# An antibody Fv against a helical face of a LysR-family regulator

The surface covered by this binder is a helical face of a LysR-family regulatory helix-turn-helix protein from Sporolactobacillus. Leucines lie among polar side chains along much of it, giving way to charged residues at one end. The binder is an antibody Fv with a heavy and a light chain. All structures and binding effects described here are computed predictions that await experimental testing.

Target sequence: MTIDQLETFLAVVNNKGFRHASRKLFLTQPTVTTRIQMLERELNATLFIRSRRHFSLSNQGAVLLPYAQTILLLYHQAKEELRNA

Starting design: VH: EVQLQESGPSLVKPSQTLSLTCSVTGDSIANYVWSWIRKFPGNKLEYMGYIGDEWFIFYHPSLKSRISITRDTSKNQYYLQLNSVTTEDTATYYCARSSLRYWGQGTSVTVSS VL: DIVLTQSPATLSVTPGDSVSLSCRASQSISDFLHWYQQKSHESPRLLIKYVSRLLSGIPSRFSGSGSGTDFTLSINSVETEDFGMYFCQQSYLSPPTFGGGTKLEIK

Predicted starting complex, target first:
Amino acid sequence: MTIDQLETFLAVVNNKGFRHASRKLFLTQPTVTTRIQMLERELNATLFIRSRRHFSLSNQGAVLLPYAQTILLLYHQAKEELRNA
Amino acid sequence: EVQLQESGPSLVKPSQTLSLTCSVTGDSIANYVWSWIRKFPGNKLEYMGYIGDEWFIFYHPSLKSRISITRDTSKNQYYLQLNSVTTEDTATYYCARSSLRYWGQGTSVTVSS
Amino acid sequence: DIVLTQSPATLSVTPGDSVSLSCRASQSISDFLHWYQQKSHESPRLLIKYVSRLLSGIPSRFSGSGSGTDFTLSINSVETEDFGMYFCQQSYLSPPTFGGGTKLEIK
């Protein structure tokens, strides 16, 4: 599980889709899809429900969301503390 | 040393939009995550949300439909917009860096007719 | 949301007394618990990070302890400058949340 995968997860949630997330991250849509698939494989979970016309966060995605937010916030706080050390 | 200063109206009418600015000096806002916190009458503190980059944004679930946090790195400022305010939004509003070590002085906002 | 319950709501003491302020979390938050002081007309001031890590410039009469769900802020020999509000805050899960506060006041 990597910081890039968690950032990609949040970007997909916050932009309500893989295409919108890829634009915000300056990544290709296949790269975004691969990062989410790798995260899902490691966690043994399905994080999004996606059909041809519908996209939503799964129940397992909803469980992960507050943890992903917290991990990334702590990551940024750690970088802050190192800059000030 | 980093310093934060809130600015905006002290009085807002119900149903209007509250707009606040946090001006940051001593460091670039591009390098950190920045928060809005408010303190209600009676000393209850609420973490409203934060912004890092355009995709790294968090809003408290109770505010999610009404809140927007944005930033302007060229002005070294970040902003709070709270729509459709009621008297229950009367509070002192603080900007702070995400570690909550550095806070602004706070700005008192009253929502009243 | 993780609820933090602080007790007592008000603590009246004479300078020189030693006191303990309680913070209880609705679920385990490990050591992601922080303490703030707020005096009248001031912004909150961070005292302690991660249960027991005293910030630079904070007097050594302040200390913190606890883990999991039960946390304590201790002030050994309260000084007149210590009166005010004290808040705990968790950073374990979003949203970050604060306790309801303890008012430390002069007897």

Numbering runs sequentially along each chain, without an antibody scheme. Binder residues are marked heavy or light, and all others belong to the target. Each variant is made from, and compared with, the best design so far, called the template.

## The light chain and heavy CDR3 along the main helix

The first variant combines light S91G and S94M. Light S91 only grazes target T70, while light S94 rests against Q69 and forms a backbone hydrogen bond to T70. The modelled interface improves, and both substitutions enter the template. Light M94 keeps the serine's contacts and adds packing against T70. The longer, nonpolar side chain plausibly buries more surface, although its effect cannot be separated from the glycine's.

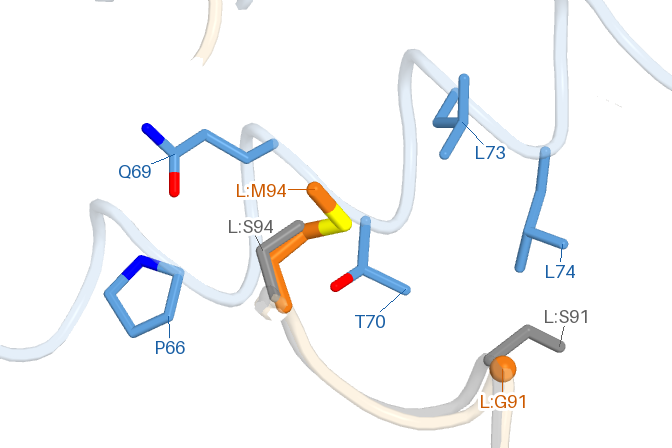
Light S94M and S91G beside target Q69, T70 and L73, with old side chains in gray, new ones in orange and target residues in blue. Each close-up shows one of several predicted models, with close polar atoms joined by dashes; the text follows the consensus of the predictions, so the two can differ.

Heavy S98H replaces a serine whose backbone hydrogen-bonds to target Q77. This variant is expected to be a weaker binder and is set aside. The histidine lies against L73, H76 and Q77 and bonds to the Q77 backbone, and light Y50 also bonds to Q77, but heavy W55 loses its packing with K24. Accommodating the ring may disturb the fit elsewhere.

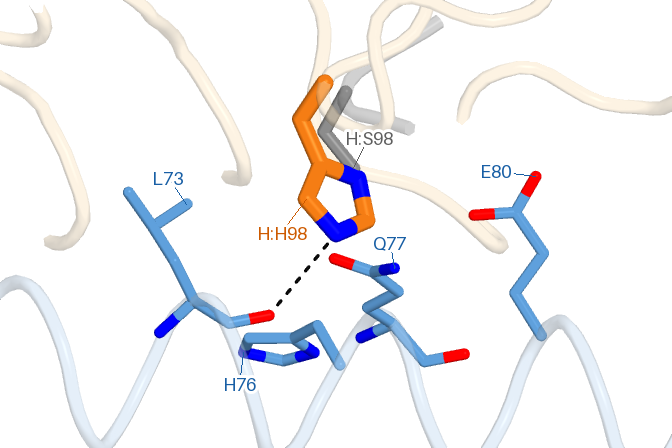
Heavy S98H beside target L73, H76, Q77 and E80.

Heavy R97, which lies against target E80 and forms a salt bridge with it, becomes lysine in heavy R97K. Predicted binding is essentially unchanged, so the template stays. The lysine still touches E80, but the salt bridge disappears, as does a backbone hydrogen bond from heavy N31 to R83. Neither appears essential.

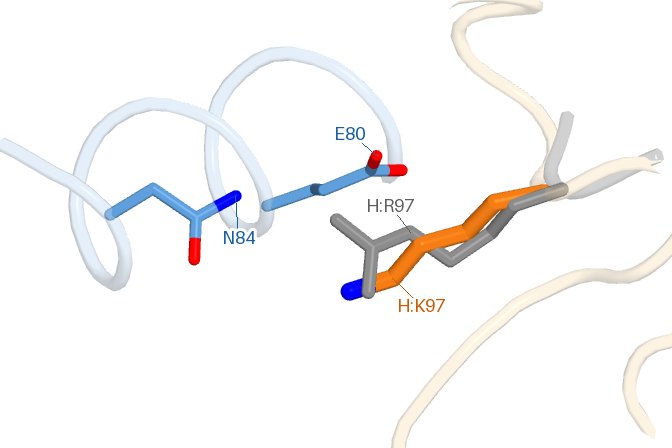
Heavy R97K with target E80 and N84.

Heavy S99D and light L93N alter a serine that hydrogen-bonds to target E80 and a leucine nestled against P66 and Y67. The modelled interface deteriorates sharply, and the pair is discarded. No reliable binding arrangement emerges, so new contacts cannot be assigned. Repulsion between the aspartate and E80 is one plausible cause, and loss of the leucine's hydrophobic surface is another.

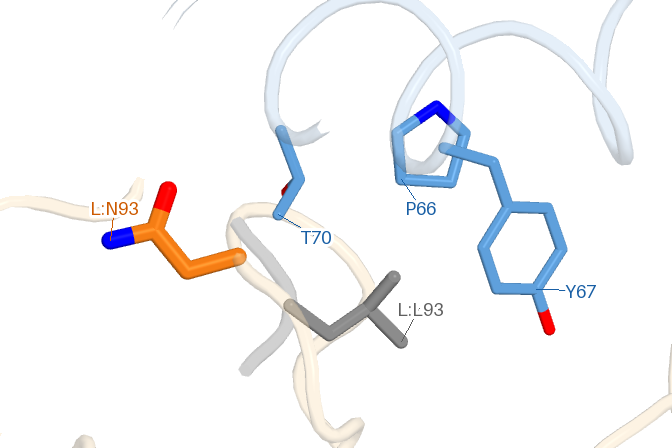
The site of light L93N, near target P66, Y67 and T70.

## Heavy CDR2 and its surroundings

Heavy F58Y adds a hydroxyl to a ring that leans on target Q69. The variant is expected to bind about as well as the template, which is retained. Tyrosine makes the same contact, and its hydroxyl apparently finds no useful partner.

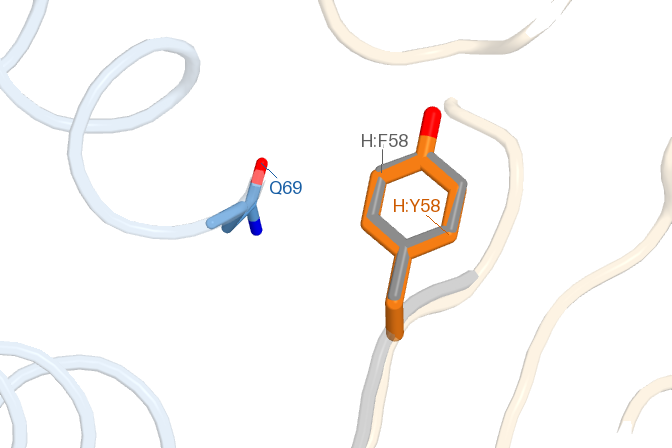
Heavy F58Y next to target Q69.

Another variant joins heavy F56V and R97L with light Y50L and Y92N. Heavy F56 sits against target L10, L72 and H76, heavy R97 pairs with E80, and light Y50 and Y92 brush L74 and T70, respectively. Weaker binding is predicted, and none of the four is kept. Heavy V56 only skims E7 and H76, heavy L97 touches E80 without a salt bridge, and light L50 has no lasting contact. Valine may be too short to reach the target leucines, but the other substitutions could share responsibility.

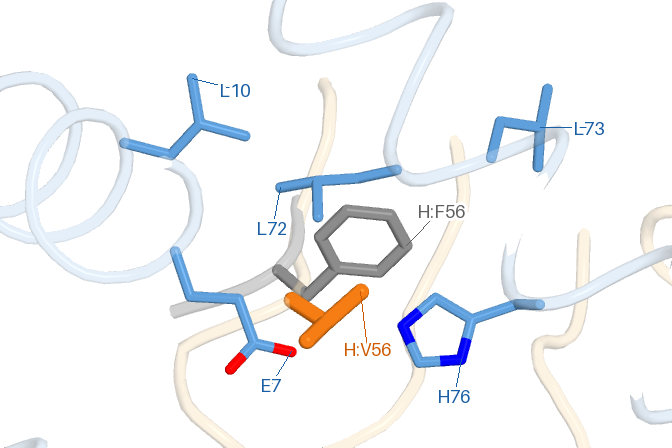
Heavy F56V among target E7, L10, L72 and H76.

Heavy V33N, W55I, F58T and R97N are introduced together. In the template, heavy V33 contacts target L73 and H76, while heavy W55 covers A11, K24 and L25 and bonds through its backbone to N14. Heavy F58 meets Q69, and heavy R97 pairs with E80. The modelled interface holds level, and the template stands. Heavy I55 retains only L25, and heavy F56 loses L10 and L72. However, both new asparagines hydrogen-bond to E80, heavy D27 forms a salt bridge with R83, and heavy Y32 bonds to N84. Polar gains at one end seem to offset lost packing at the other.

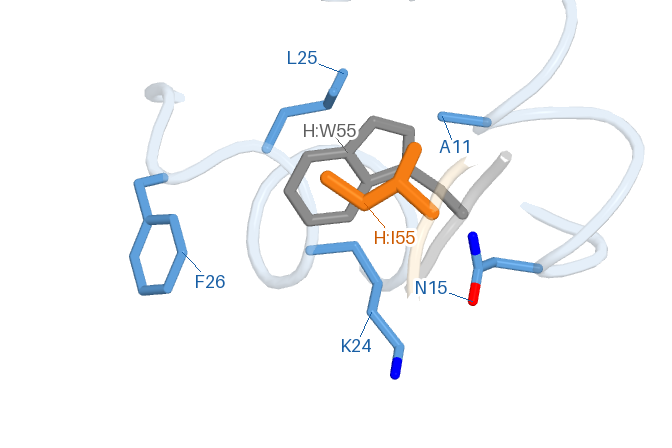
Heavy W55I with target A11, K24 and L25.

Heavy F56M exchanges the ring lying against target L10, L72 and H76 for a flexible chain, while light P96L replaces a proline with no persistent target contact. The result is expected to be a stronger binder and becomes the template. Heavy M56 keeps L72 and H76, light L96 just reaches L73, and heavy Y50 gains a hydrogen bond to the Q69 backbone. Methionine may offer the reach that valine lacks while adapting more easily than phenylalanine, though the new leucine could also contribute.

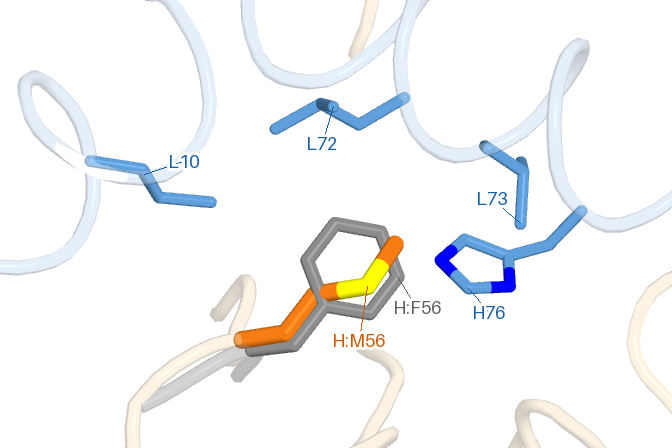
Heavy F56M among target L10, L72, L73 and H76.

## Contacts shared between the heavy and light loops

Light F32Y modifies the ring that covers target L74. There is no appreciable change in the modelled interface, and phenylalanine is retained. Tyrosine covers the same leucine, suggesting that the ring supplies the contact and the hydroxyl adds little.

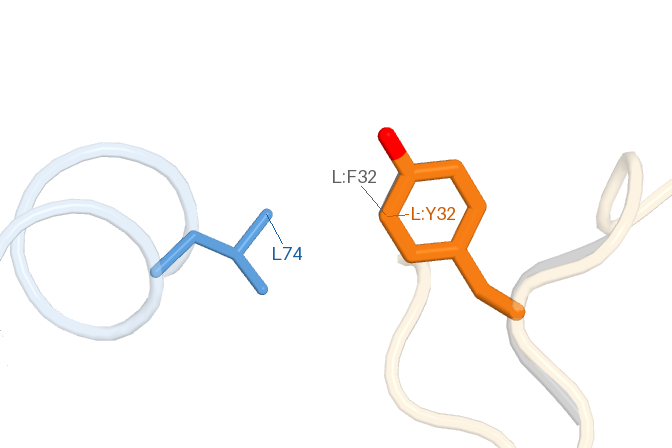
Light F32Y next to target L74.

Heavy I57Q and S98E accompany light F32L and Y92T. Heavy I57 bonds through its backbone to target N14, and heavy S98 now bonds to both Q77 and E80. Light F32 covers L74, and light Y92 grazes T70. The modelled interface deteriorates, leaving the template in place. Heavy Q57 loses the N14 bond, and heavy E98 brings a negative charge close to E80. These costs may outweigh added packing by the glutamate and new contacts between light Y50 and E81.

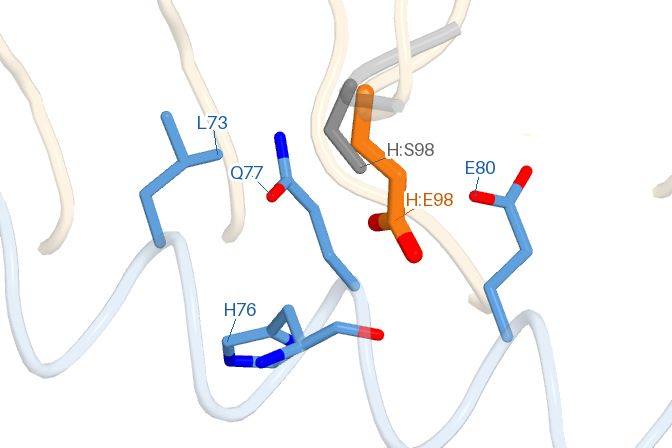
Heavy S98E beside target H76, Q77 and E80.

Heavy S99K and light L93F enlarge the serine bonded to target E80 and the leucine against P66 and Y67. This pair is expected to give a weaker binder and is dropped. The lysine extends along Q77, E80 and E81, but loses the hydrogen bond and forms no salt bridge, while the phenylalanine keeps the leucine's partners. Partly burying an unpaired charge may be costly, or the ring may fit less well.

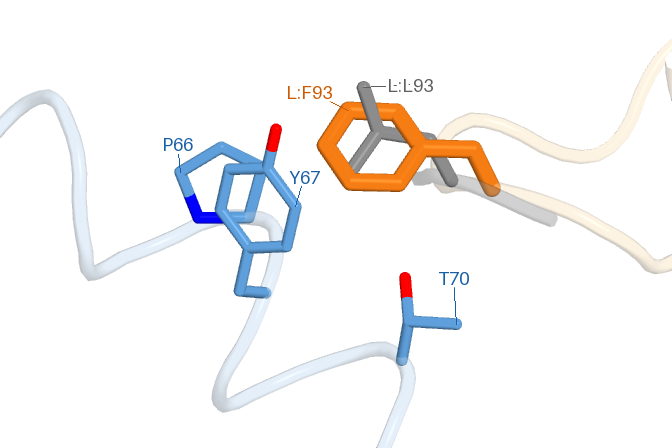
Light L93F with target P66, Y67 and T70.

Heavy S98R replaces the serine bonded to target Q77 and E80, and light L93G removes the side chain that meets P66 and Y67. Much weaker binding is predicted, and neither is adopted. The binder can no longer be placed with confidence. Crowding by the arginine and loss of the leucine's packing are both reasonable suspects.

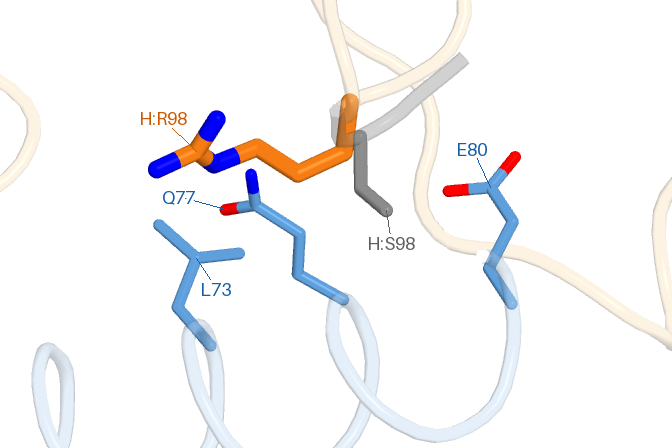
The site of heavy S98R, near target L73, Q77 and E80.

The next variant carries heavy Y32L, I57A, S98G and S99D. Heavy Y32 lies against target E80 and R83, heavy I57 bonds to N14, and both serines bond to E80, with heavy S98 also holding Q77. The modelled interface deteriorates markedly, so the template is unchanged. Both serine bonds to E80 vanish, and the backbone bond of heavy A57 goes to Q69 instead of N14. Heavy D27 pairs with R83 but also approaches E80. Losing hydrogen bonds while adding negative charge near this glutamate is a likely explanation.

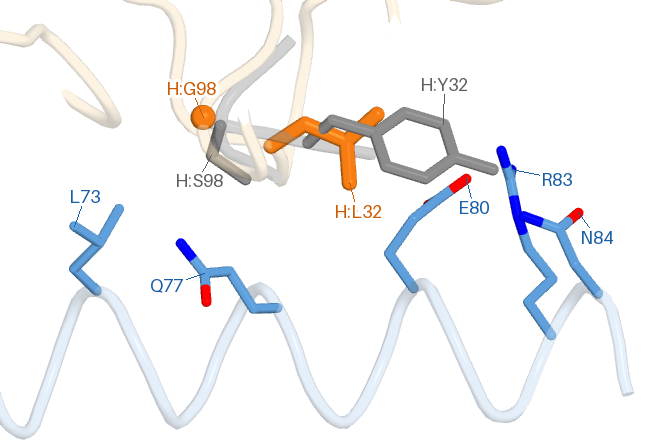
Heavy S98G and Y32L with target Q77, E80 and R83.

## The surface around target Q69

Heavy Y50K and light G91L replace a tyrosine that covers target L73 and bonds to the Q69 backbone, and a glycine in slight contact with T70 and L74. The variant is expected to be a far weaker binder and is not pursued. Heavy K50 bonds to Q69 but leaves L73, which also loses light M94 while gaining light L96. Heavy S98 loses its bond to E80, and light L91 makes only glancing contacts. A charge probably suits this leucine surface less than a ring does, though the added bulk in the light chain may also matter.

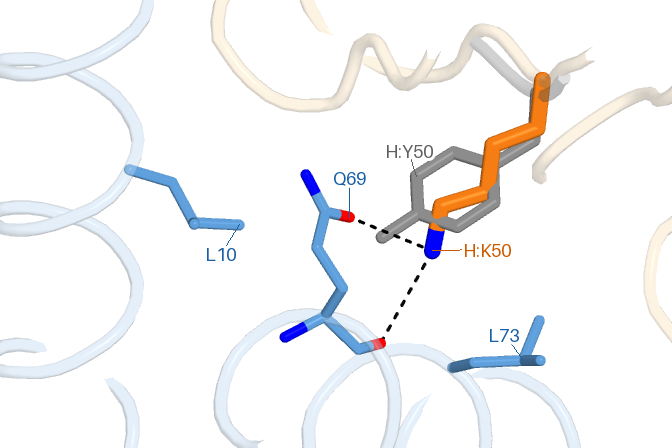
Heavy Y50K among target L10, Q69 and L73.

Heavy N31Y, I57L and F58L are combined with light F32Y. Heavy N31 and I57 make backbone hydrogen bonds to target R83 and N14, respectively, while heavy F58 meets Q69 and light F32 covers L74. The modelled interface deteriorates, and the set is dropped. Both bonds and the Q69 contact survive, light Y32 loosens from L74, and light M94 gains P66. These small shifts do not clearly explain the result.

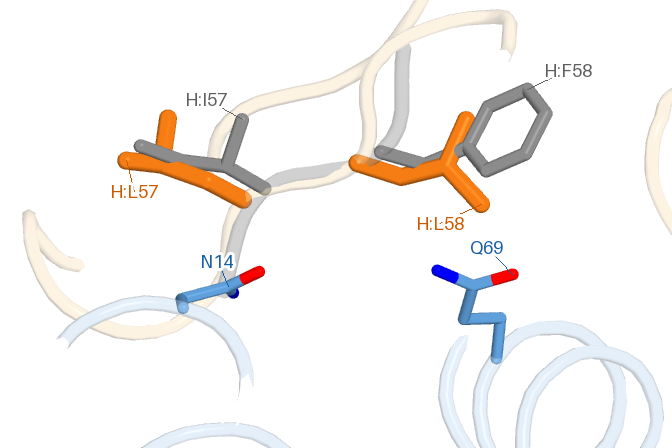
Heavy I57L and F58L with target N14 and Q69.

Heavy F58A reduces the ring against target Q69 to a methyl group. Stronger binding is predicted, and the alanine joins the template. It still contacts Q69, while light M94 loses packing against L73. The gain belongs to this single substitution, yet the contacts do not account for it. A small side chain may let the neighbouring loops settle more comfortably.

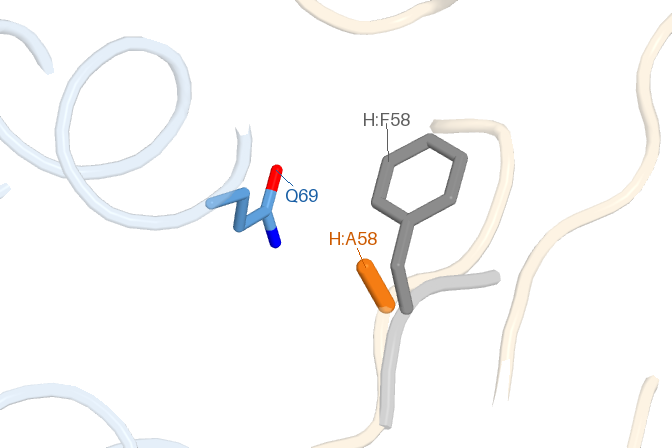
Heavy F58A next to target Q69.

## The charged end of the helix

Heavy S28L, Y32L, R97N and S99Y are made together. Heavy S28 has no stable target contact, whereas the other three engage target E80: the tyrosine by packing, the arginine by packing and a salt bridge, and the serine by a hydrogen bond. The modelled interface improves, and all four are carried forward. Heavy Y99 spreads across Q77, E80 and E81 and bonds to N84. Heavy L32 keeps E80, while heavy L28 and N97 make no lasting contact. Heavy D27 gains a salt bridge with R83, and the heavy V33 backbone bonds to E80. The broad, uncharged tyrosine is a plausible contributor, but its effect is not isolated.

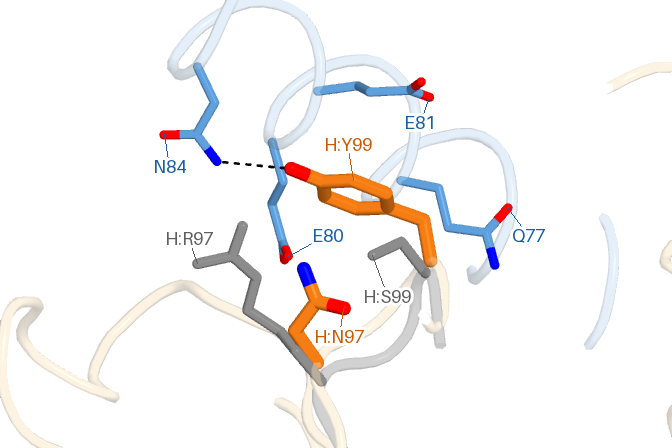
Heavy S99Y and R97N with target Q77, E80, E81 and N84.

Heavy D27Q removes the charge that pairs with target R83. Expected binding stays about the same, and the template keeps its aspartate. The glutamine merely brushes N84, so the salt bridge seems to add little, perhaps because water competes for both charges.

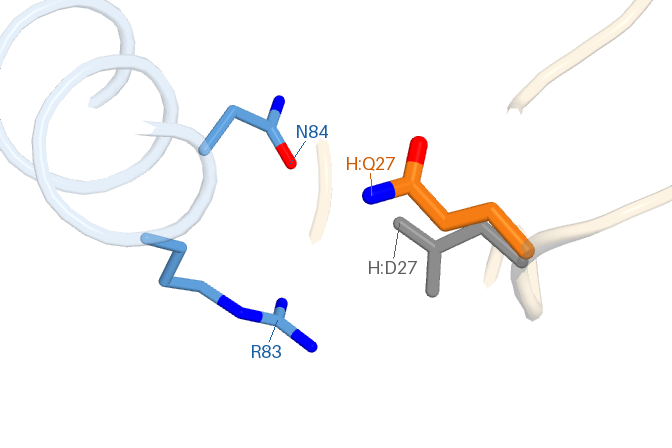
Heavy D27Q near target R83 and N84.

## The interface as a whole

The best design carries heavy S28L, Y32L, F56M, F58A, R97N and S99Y with light S91G, S94M and P96L. Its interface is modelled with confidence, and it is expected to be a much stronger binder than the starting design.

Final design: VH: EVQLQESGPSLVKPSQTLSLTCSVTGDLIANLVWSWIRKFPGNKLEYMGYIGDEWMIAYHPSLKSRISITRDTSKNQYYLQLNSVTTEDTATYYCANSYLRYWGQGTSVTVSS VL: DIVLTQSPATLSVTPGDSVSLSCRASQSISDFLHWYQQKSHESPRLLIKYVSRLLSGIPSRFSGSGSGTDFTLSINSVETEDFGMYFCQQGYLMPLTFGGGTKLEIK

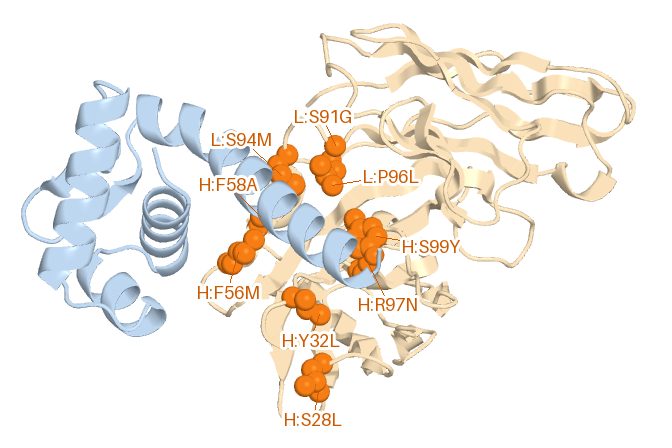
The final complex, with the target in pale blue, the binder in pale orange and side chains that differ from the start as orange spheres.

The predictions favor largely uncharged coverage of the target helix from P66 to N84. Hydrophobic side chains carry much of it: light L93 on P66 and Y67, light M94 on Q69 and T70, light L96 and heavy Y50 on L73, and an aromatic ring at light 32 on L74. Heavy 56 appears to need a nonpolar side chain long enough to reach L72 and H76. Heavy W55 covers A11, K24 and L25, while its backbone and that of heavy I57 hold N14. Alanine is preferred at heavy 58, a small hydrogen-bonding serine at heavy 98 and a broad tyrosine at heavy 99, although many of these preferences rest on combined substitutions.

The predictions disfavor variants that replace heavy S98 or light L93, put a charge at heavy 50 or 99, or introduce acidic side chains beside target E80. Salt bridges from heavy 27 and 97 appear dispensable, so even at the charged end of this surface, close fit and neutral hydrogen bonds seem to matter more than matching charges.